Engineer: The target is a helix-turn-helix transcriptional regulator from Micrococcales: MTTSISISRPTLNSIAERLAAIERDISSTRVPVLDSLLTPPALAGQLDVTERTLSEWRITGRGPAFIRLGKTVRYRSAAVEAWLLSQEHRSTSEEVRY

The starting antibody Fv, numbered sequentially along each chain: VH: QVQLQESGAELVRPGASVKLSCKASGYSITDSTMNWVKQRPGQGLEWIGNIIPEVDKINYNQKFKDKATLTVDKSSNTAYIQLSSPTSEDSAVYYCTRFYDDDDYWGQGTTLTVSA VL: DIQLTQSPALMSASPGEKVTMTCSASSSISSVYWYQQKPRSSPKPWIYLTSKLASGVPARFSGSGSGTSYSLTISSMEAEDAATYYCQQSEGSTETFGGGTKLELK

Structure prediction before any mutation:
């Protein structure tokens, strides 16, 4: 089944305005950055791993993306969620060995 | 600059609850996990457990979950281990340890002697 | 629970000898950490992430291994190397130490 849609310029402008408003709402409803950041100890606790495991993952590149602020490490919750999604497997045959 | 200063040696009677301390300096204990390790005279190292102060999570070695209670006082930057109903088997040196990116730090150890 | 078995439990070496001790895990782990302990002293970090030397550790020390088999090697024994060495692993939410290898000067 194939549908073809012709969209007028005023309709496209209206859609663009709505998308901009949605983007602004998403930005304005985001909790302050500090509330969305996880420390290595907190993330280790949530993932039920040791902080040393997280450190090993940062070095090898196997874990969630992280932010380094001087000597301090932080993880954005969105980066952890994206990483968790990338670790989902339907069977052991889909796993990548490291 | 990071230092872990443990409380002084303790001599206690069997059954007299005891609480050992580990004061951190050079960092906030909410920024790291604190571990406790036991070493009996002439014996190896045994991990007791750890505490993650930021989220109030405690992980125990199953052997010690009915013996040890781990706590922190964030305002004094101090971690504690409390031993319930001590026996001669609890006579040991107790270490606090902390790991952070490529580093770990050990306290100097607290000798606990449980005498009849 | 992952068990770490260190072998041998006790060994001797003369100055200049190559020393190798092992740490075997009951299941695959990503890395081990090594500690040196002398009598009446706290353990000192010695090797981290299997092969990286801690600060101040002489270059004659090395670590290697993967999976379930890890080792610490001293290319040429010196008197100051006499000590007990412990391996440690940190997989999951718990920590495990090996039983230790006591290295004596012959």
């Amino acid at each position: 089944m194939t549908t073809s849609i012709s969209i007028s310029r005023p309709t496209l402008n209206s859609i663009a305005e709505r998308l901009a408003a949605i983007e602004r709402d998403i930005s304005s409803t985001r909790v302050p950055v500090l509330d969305s950041l996880l420390t290595p100890p907190a993330l280790a606790g949530q993932l039920d791993v040791t902080e040393r495991t997280l450190s090993e993952w940062r070095i090898t590149g196997r874990g969630p993306a992280f932010i380094r602020l001087g000597k301090t490490v932080r993880y954005r919750s969105a980066a952890v969620e994206a990483w968790l999604l990338s670790q989902e497997h339907r069977s052991t045959s889909e796993e990548v060995r490291y | 600059q990071v230092q872990l200063q443990e409380s002084g040696a303790e001599l206690v009677r069997p059954g007299a609850s005891v609480k050992l301390s580990c004061k951190a300096s050079g960092y906030s204990i909410t920024d790291s996990t604190m571990n406790w390790v036991k070493q009996r005279p002439g014996q190896g190292l045994e991990w007791i457990g750890n505490i993650i102060p930021e989220v109030d999570k405690i992980n125990y070695n199953q052997k010690f979950k009915d013996k040890a209670t781990l706590t922190v006082d964030k305002s004094s930057n101090t971690a504690y281990i409390q031993l319930s109903s001590p026996t001669s088997e609890d006579s040991a040196v107790y270490y606090c340890t902390r790991f952070y990116d490529d580093d770990d730090y050990w306290g100097q150890g607290t000798t606990l002697t449980v005498s009849a | 629970d992952i068990q770490l078995t260190q072998s041998p439990a006790l060994m001797s070496a003369s100055p200049g000898e190559k020393v190798t001790m092992t740490c075997s895990a009951s299941s695959s782990i990503s890395s081990v950490y090594w500690y040196q302990q002398k009598p009446r002293s706290s353990p000192k970090p010695w090797i981290y992430l299997t092969s990286k030397l801690a600060s101040g550790v002489p270059a004659r020390f090395s670590g290697s291994g993967s999976g379930t088999s890890y080792s610490l090697t001293i290319s040429s024994m010196e008197a100051e190397d006499a000590a007990t060495y412990y391996c440690q692993q940190s997989e999951g939410s718990t920590e495990t130490f090996g039983g230790g290898t006591k290295l004596e000067l012959k």

Analyst: The structures and binding changes here are computed, not observed.

Engineer: What happens with heavy-chain T33Y + light-chain S30D?

Analyst: The candidate is predicted to bind worse. Heavy-chain Thr33 hydrogen-bonds to the target's Glu51, and light-chain Ser30 grazes its Glu56 and Arg62. With both replaced, no reliable pose emerges. Tyrosine may crowd the site, or aspartate may repel Glu56.

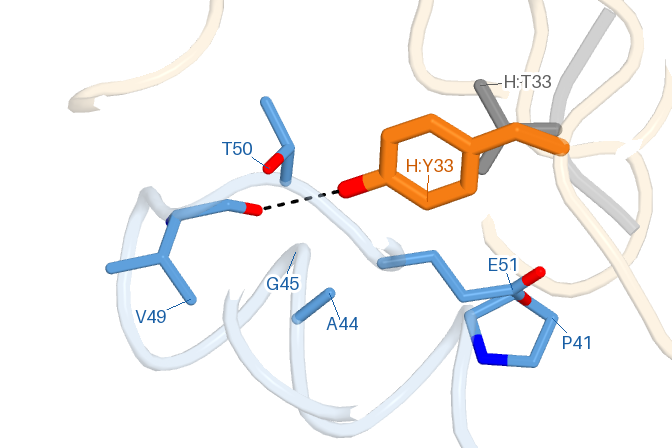
Heavy-chain T33Y near the target's Thr50 and Glu51, with the old side chain gray, the new one orange and target residues blue. The close-ups each come from a single predicted structure, whose polar contacts are dashed; only those that persist from model to model count as bonds in the text.

Engineer: And heavy-chain D104E, in CDR-H3?

Analyst: This is predicted to bind better and becomes the template. The salt bridge to the target's Arg52 persists, while heavy-chain Phe99 gains packing on the target's Glu51 and Ser55, and heavy-chain Tyr100 on its Pro40. The longer acid may let the loop settle more closely.

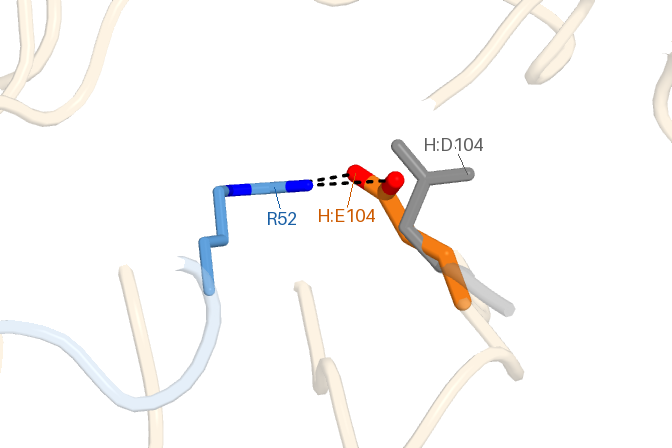
Heavy-chain D104E with the target's Arg52.

Engineer: What about light-chain K52R, in CDR-L2?

Analyst: Predicted binding is about the same, so the template stays. Either basic side chain only brushes the target's Ile59.

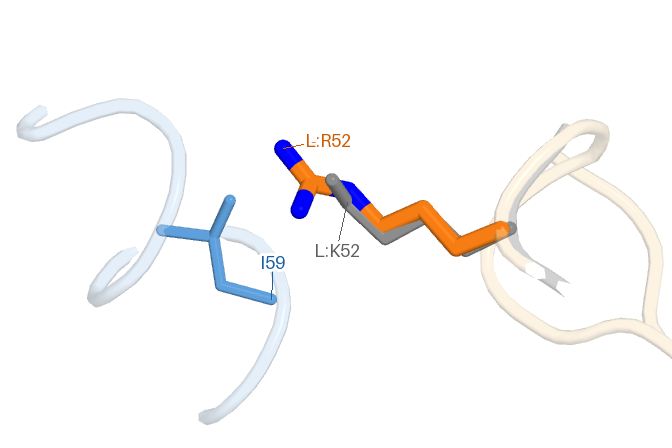
Light-chain K52R with the target's Ile59.

Engineer: Does light-chain S30R, in CDR-L1, matter?

Analyst: It leaves predicted binding essentially level and is not kept. Where serine skims the target's Glu56, arginine forms a salt bridge, and also packs against and hydrogen-bonds to its Thr53. Why these contacts bring no gain is unclear.

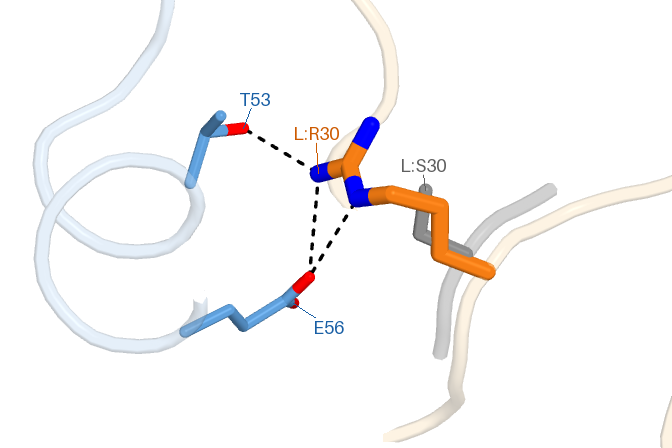
Light-chain S30R with the target's Thr53 and Glu56.

Engineer: How does heavy-chain I52F + light-chain S93N fare?

Analyst: The pair is predicted to bind worse. In CDR-H2, phenylalanine extends isoleucine's packing on the target's Pro41 to Ala44 and Gly45, but heavy-chain Lys57 loses its hydrogen bond to that glycine's backbone. Asparagine keeps serine's contacts with the target's Asp48. The ring may displace its neighbours, though neither change is isolated.

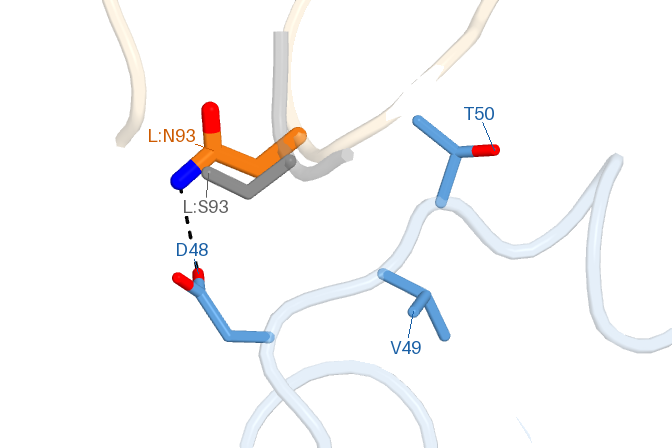
Light-chain S93N with the target's Asp48, Val49 and Thr50.

Engineer: And heavy-chain D31Y + V55I?

Analyst: Together they are predicted to bind better, and both enter the template. Position 31 in CDR-H1 hardly reaches the target's Pro41 either way. In CDR-H2, isoleucine keeps valine's packing on the target's Ala42 and adds Gly45. An extra methylene plausibly suits these small helix residues, but the credit cannot be divided.

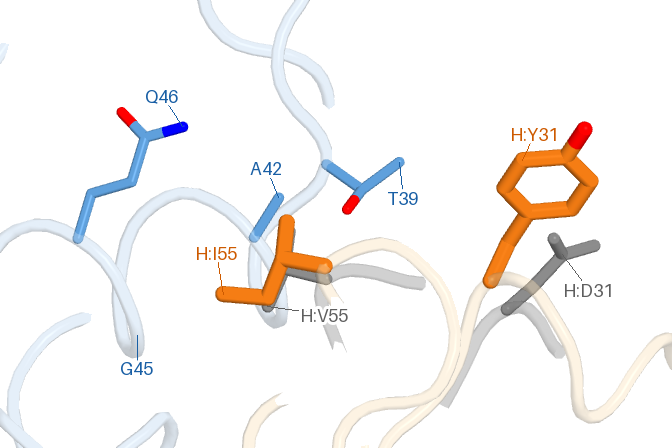
Heavy-chain V55I and D31Y with the target's Thr39, Ala42, Gly45 and Gln46.

Engineer: What does light-chain S90Y do in CDR-L3?

Analyst: It gives a candidate predicted to bind better, the new template. Tyrosine loses serine's side-chain hydrogen bond to the target's Thr50, but keeps the backbone one and the packing on Thr50 and Arg52. It adds packing on Thr53 and a hydrogen bond to Glu56. A ring with a polar tip seems well matched to this helix face.

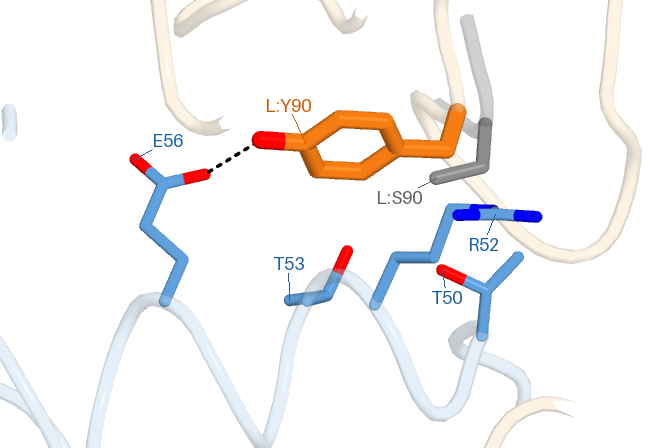
Light-chain S90Y with the target's Thr50, Arg52, Thr53 and Glu56.

Engineer: What about heavy-chain F99L, in CDR-H3?

Analyst: Leucine is predicted to bind worse. Phenylalanine lies against the target's Glu51, Arg52 and Ser55, whereas leucine misses Ser55. Heavy-chain Tyr100 and Asp101 also lose their packing on the target's Pro40 and Val73, respectively, suggesting that the ring supports the loop.

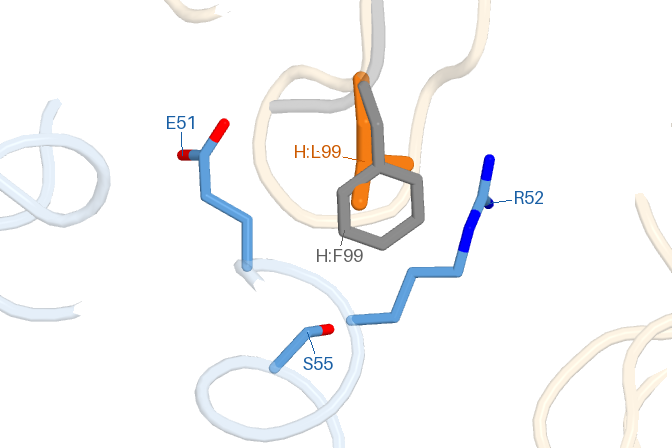
Heavy-chain F99L with the target's Glu51, Arg52 and Ser55.

Engineer: And heavy-chain F99S?

Analyst: That is predicted to bind far worse. Serine makes only glancing contact with the target's Glu51, and the same neighbouring packing disappears. Alongside leucine, this suggests a need for broad nonpolar surface, so the template keeps phenylalanine.

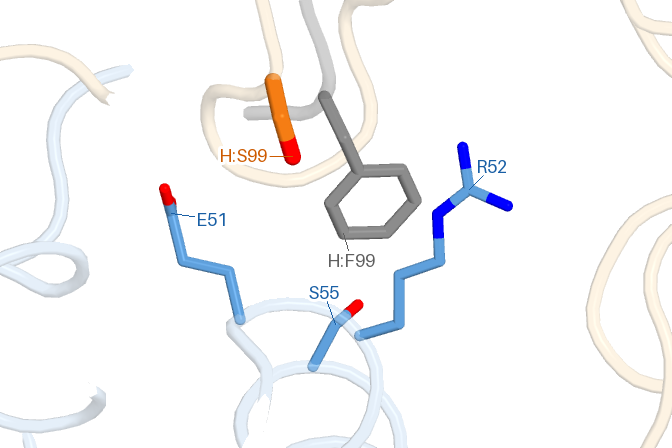
Heavy-chain F99S with the target's Glu51, Arg52 and Ser55.

Engineer: How about heavy-chain E54Q, in CDR-H2?

Analyst: Predicted binding barely moves, and glutamate stays. Both residues pack on and hydrogen-bond to the target's Thr39, so the negative charge appears dispensable.

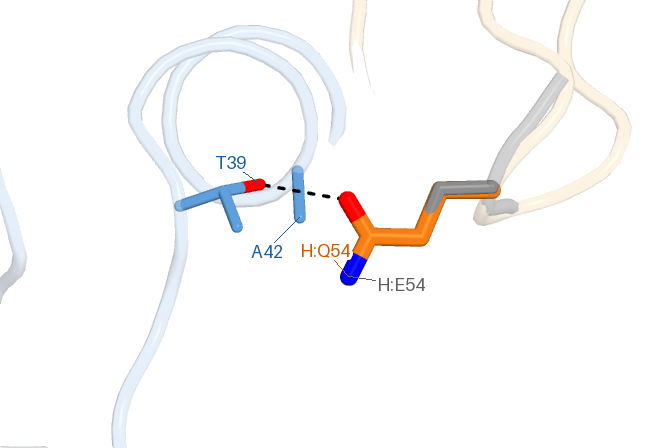
Heavy-chain E54Q with the target's Thr39 and Ala42.

Engineer: What follows from light-chain E95S, in CDR-L3?

Analyst: The candidate is predicted to bind far worse. Glutamate forms a salt bridge with the target's Arg52, while serine holds no lasting contact. Light-chain Tyr90 picks up a hydrogen bond to that arginine, but a neutral partner apparently cannot replace the charge.

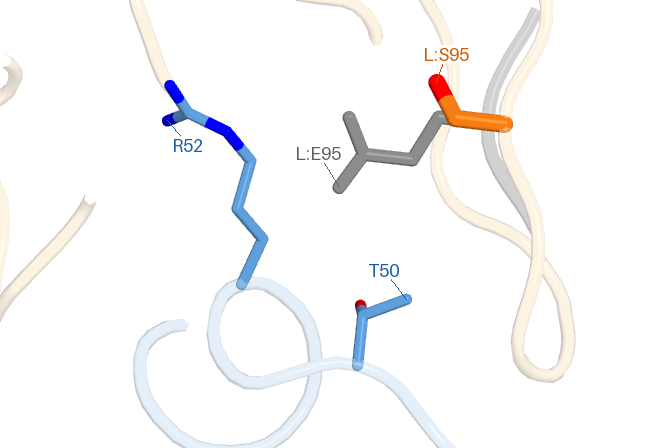
Light-chain E95S with the target's Thr50 and Arg52.

Engineer: And heavy-chain Y100K + light-chain V32S?

Analyst: They are predicted to bind worse. In CDR-H3, tyrosine packs on the target's Pro40 and hydrogen-bonds to its Arg74 and Val73 backbone. Lysine keeps none of this, and heavy-chain Asp101 loses its salt bridge to the target's Arg68. A positive charge probably suits this basic patch poorly. Light-chain position 32 has no stable target contact either way, but could matter indirectly.

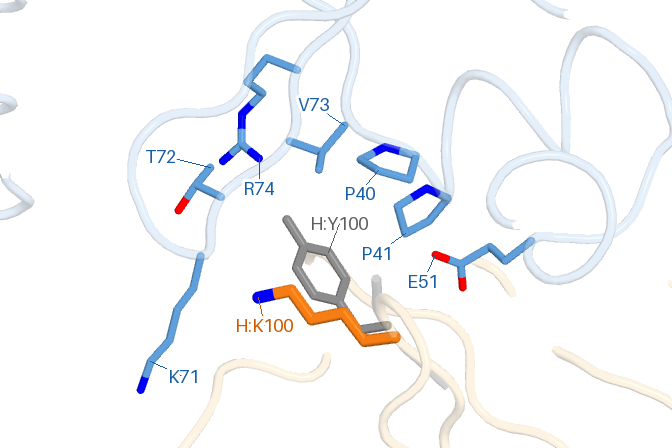
Heavy-chain Y100K with the target's Pro40, Val73 and Arg74.

Engineer: What about heavy-chain E54R + light-chain S30T?

Analyst: This combination is predicted to bind worse. Arginine gives up glutamate's hold on the target's Thr39, while threonine preserves serine's hydrogen bond to its Glu56. Arginine is the likelier cause, perhaps too long for a spot where glutamine fits.

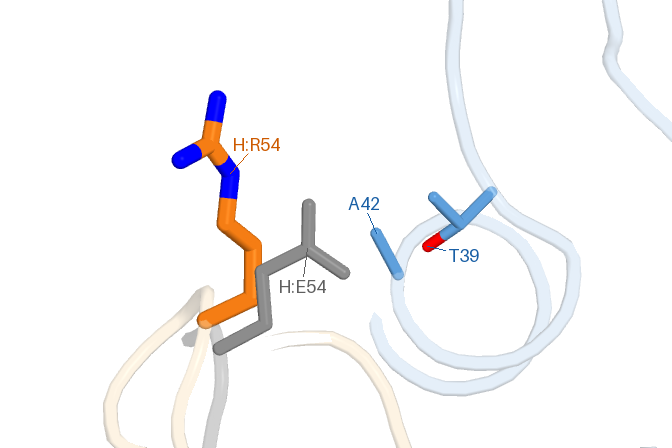
Heavy-chain E54R with the target's Thr39 and Ala42.

Engineer: How does heavy-chain I52Y do?

Analyst: Tyrosine is predicted to bind worse. It retains isoleucine's packing on the target's Pro41 and reaches Thr39 and Ala42, but heavy-chain Glu54 and Ile55 lose their contacts with those same residues. The ring seems to gain at its neighbours' expense.

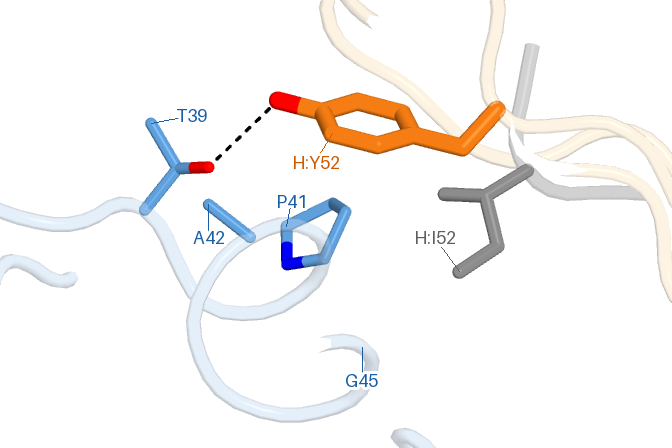
Heavy-chain I52Y with the target's Thr39, Pro41, Ala42 and Gly45.

Engineer: And heavy-chain I52P + light-chain S31D?

Analyst: These are predicted to bind far worse. In the template, the isoleucine rests on the target's Pro41 and the serine just reaches its Glu56, but this candidate has no dependable pose. Proline could distort CDR-H2, or aspartate could repel Glu56.

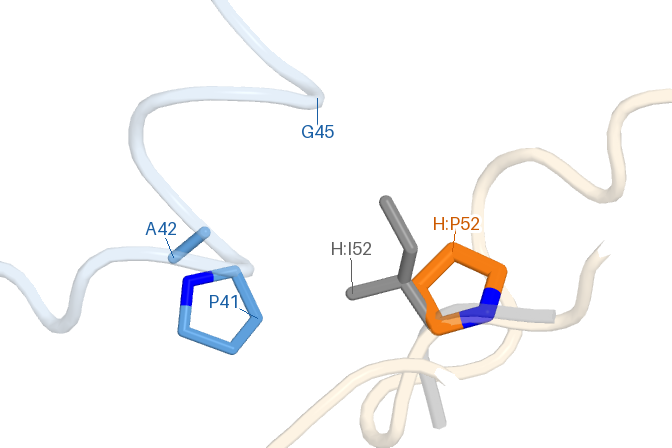
Heavy-chain I52P, laid onto the template's pose, with the target's Pro41, Ala42 and Gly45.

Engineer: What of heavy-chain F99R + light-chain L49W?

Analyst: The result is predicted to bind far worse. Arginine keeps only the Arg52 part of phenylalanine's packing on the target, and sets like charges together. In CDR-L2, tryptophan adds the target's Ser55 to leucine's contacts with Glu56 and Ile59. The other results at heavy-chain 99 point toward arginine, though tryptophan may contribute.

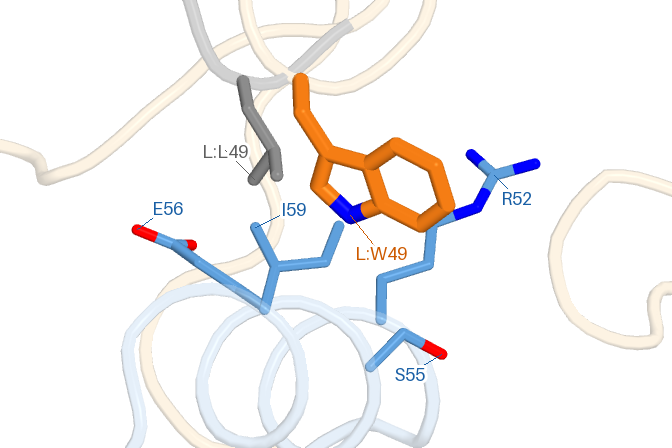
Light-chain L49W with the target's Ser55, Glu56 and Ile59.

Engineer: And light-chain Y90S + S93K?

Analyst: This candidate is predicted to bind worse. Returning to serine gives up tyrosine's packing on the target's Thr53 and hydrogen bond to its Glu56. At position 93, lysine adds a salt bridge and a backbone hydrogen bond to the existing packing on the target's Asp48. That apparently fails to offset losing a tyrosine that helped on its own.

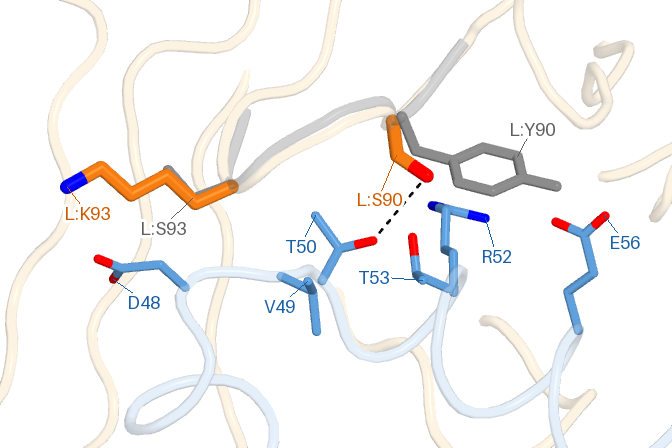
Light-chain Y90S and S93K with the target's Asp48, Thr50, Thr53 and Glu56.

Engineer: Which design comes out best?

Analyst: The template carrying heavy-chain D31Y + V55I + D104E and light-chain S90Y. It is predicted to bind far better than the start, with a moderately confident interface: VH: QVQLQESGAELVRPGASVKLSCKASGYSITYSTMNWVKQRPGQGLEWIGNIIPEIDKINYNQKFKDKATLTVDKSSNTAYIQLSSPTSEDSAVYYCTRFYDDDEYWGQGTTLTVSA VL: DIQLTQSPALMSASPGEKVTMTCSASSSISSVYWYQQKPRSSPKPWIYLTSKLASGVPARFSGSGSGTSYSLTISSMEAEDAATYYCQQYEGSTETFGGGTKLELK

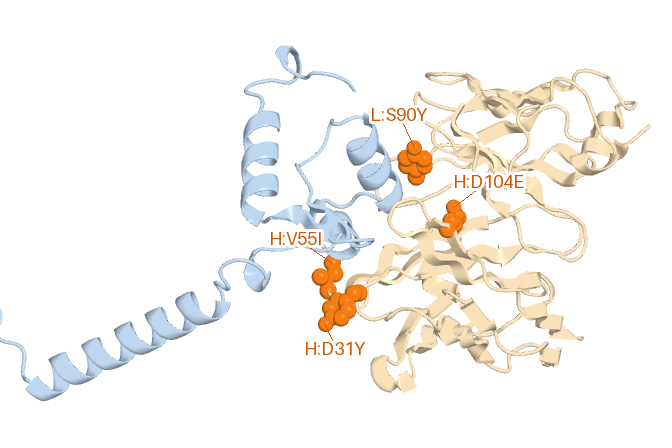
The whole final complex, with the target pale blue, the binder pale orange and side chains that differ from the start as orange spheres.

Engineer: What does this target want from a binder?

Analyst: The predictions favor surrounding the target's Arg52 with acids and aromatic rings: glutamates at heavy-chain 104 and light-chain 95, phenylalanine at heavy-chain 99, and tyrosine at light-chain 90, which also reaches the target's Glu56. Heavy-chain Tyr100 and Asp101 suit the basic patch around the target's Arg68 and Arg74.

Along the target's Pro41 to Gly45, they favor branched nonpolar side chains, with isoleucine at heavy-chain 52 and probably 55. Glutamate or glutamine at heavy-chain 54 serves the target's Thr39, and heavy-chain Thr33 pairs with its Glu51.

They argue against shrinking heavy-chain 99, replacing the light-chain 95 acid with serine, or putting rings at heavy-chain 52. Paired changes also cast doubt on positive charges at heavy-chain 54, 99 and 100, and on acids near the target's Glu56. An added salt bridge at light-chain 30 or 93 does not by itself guarantee better predicted binding.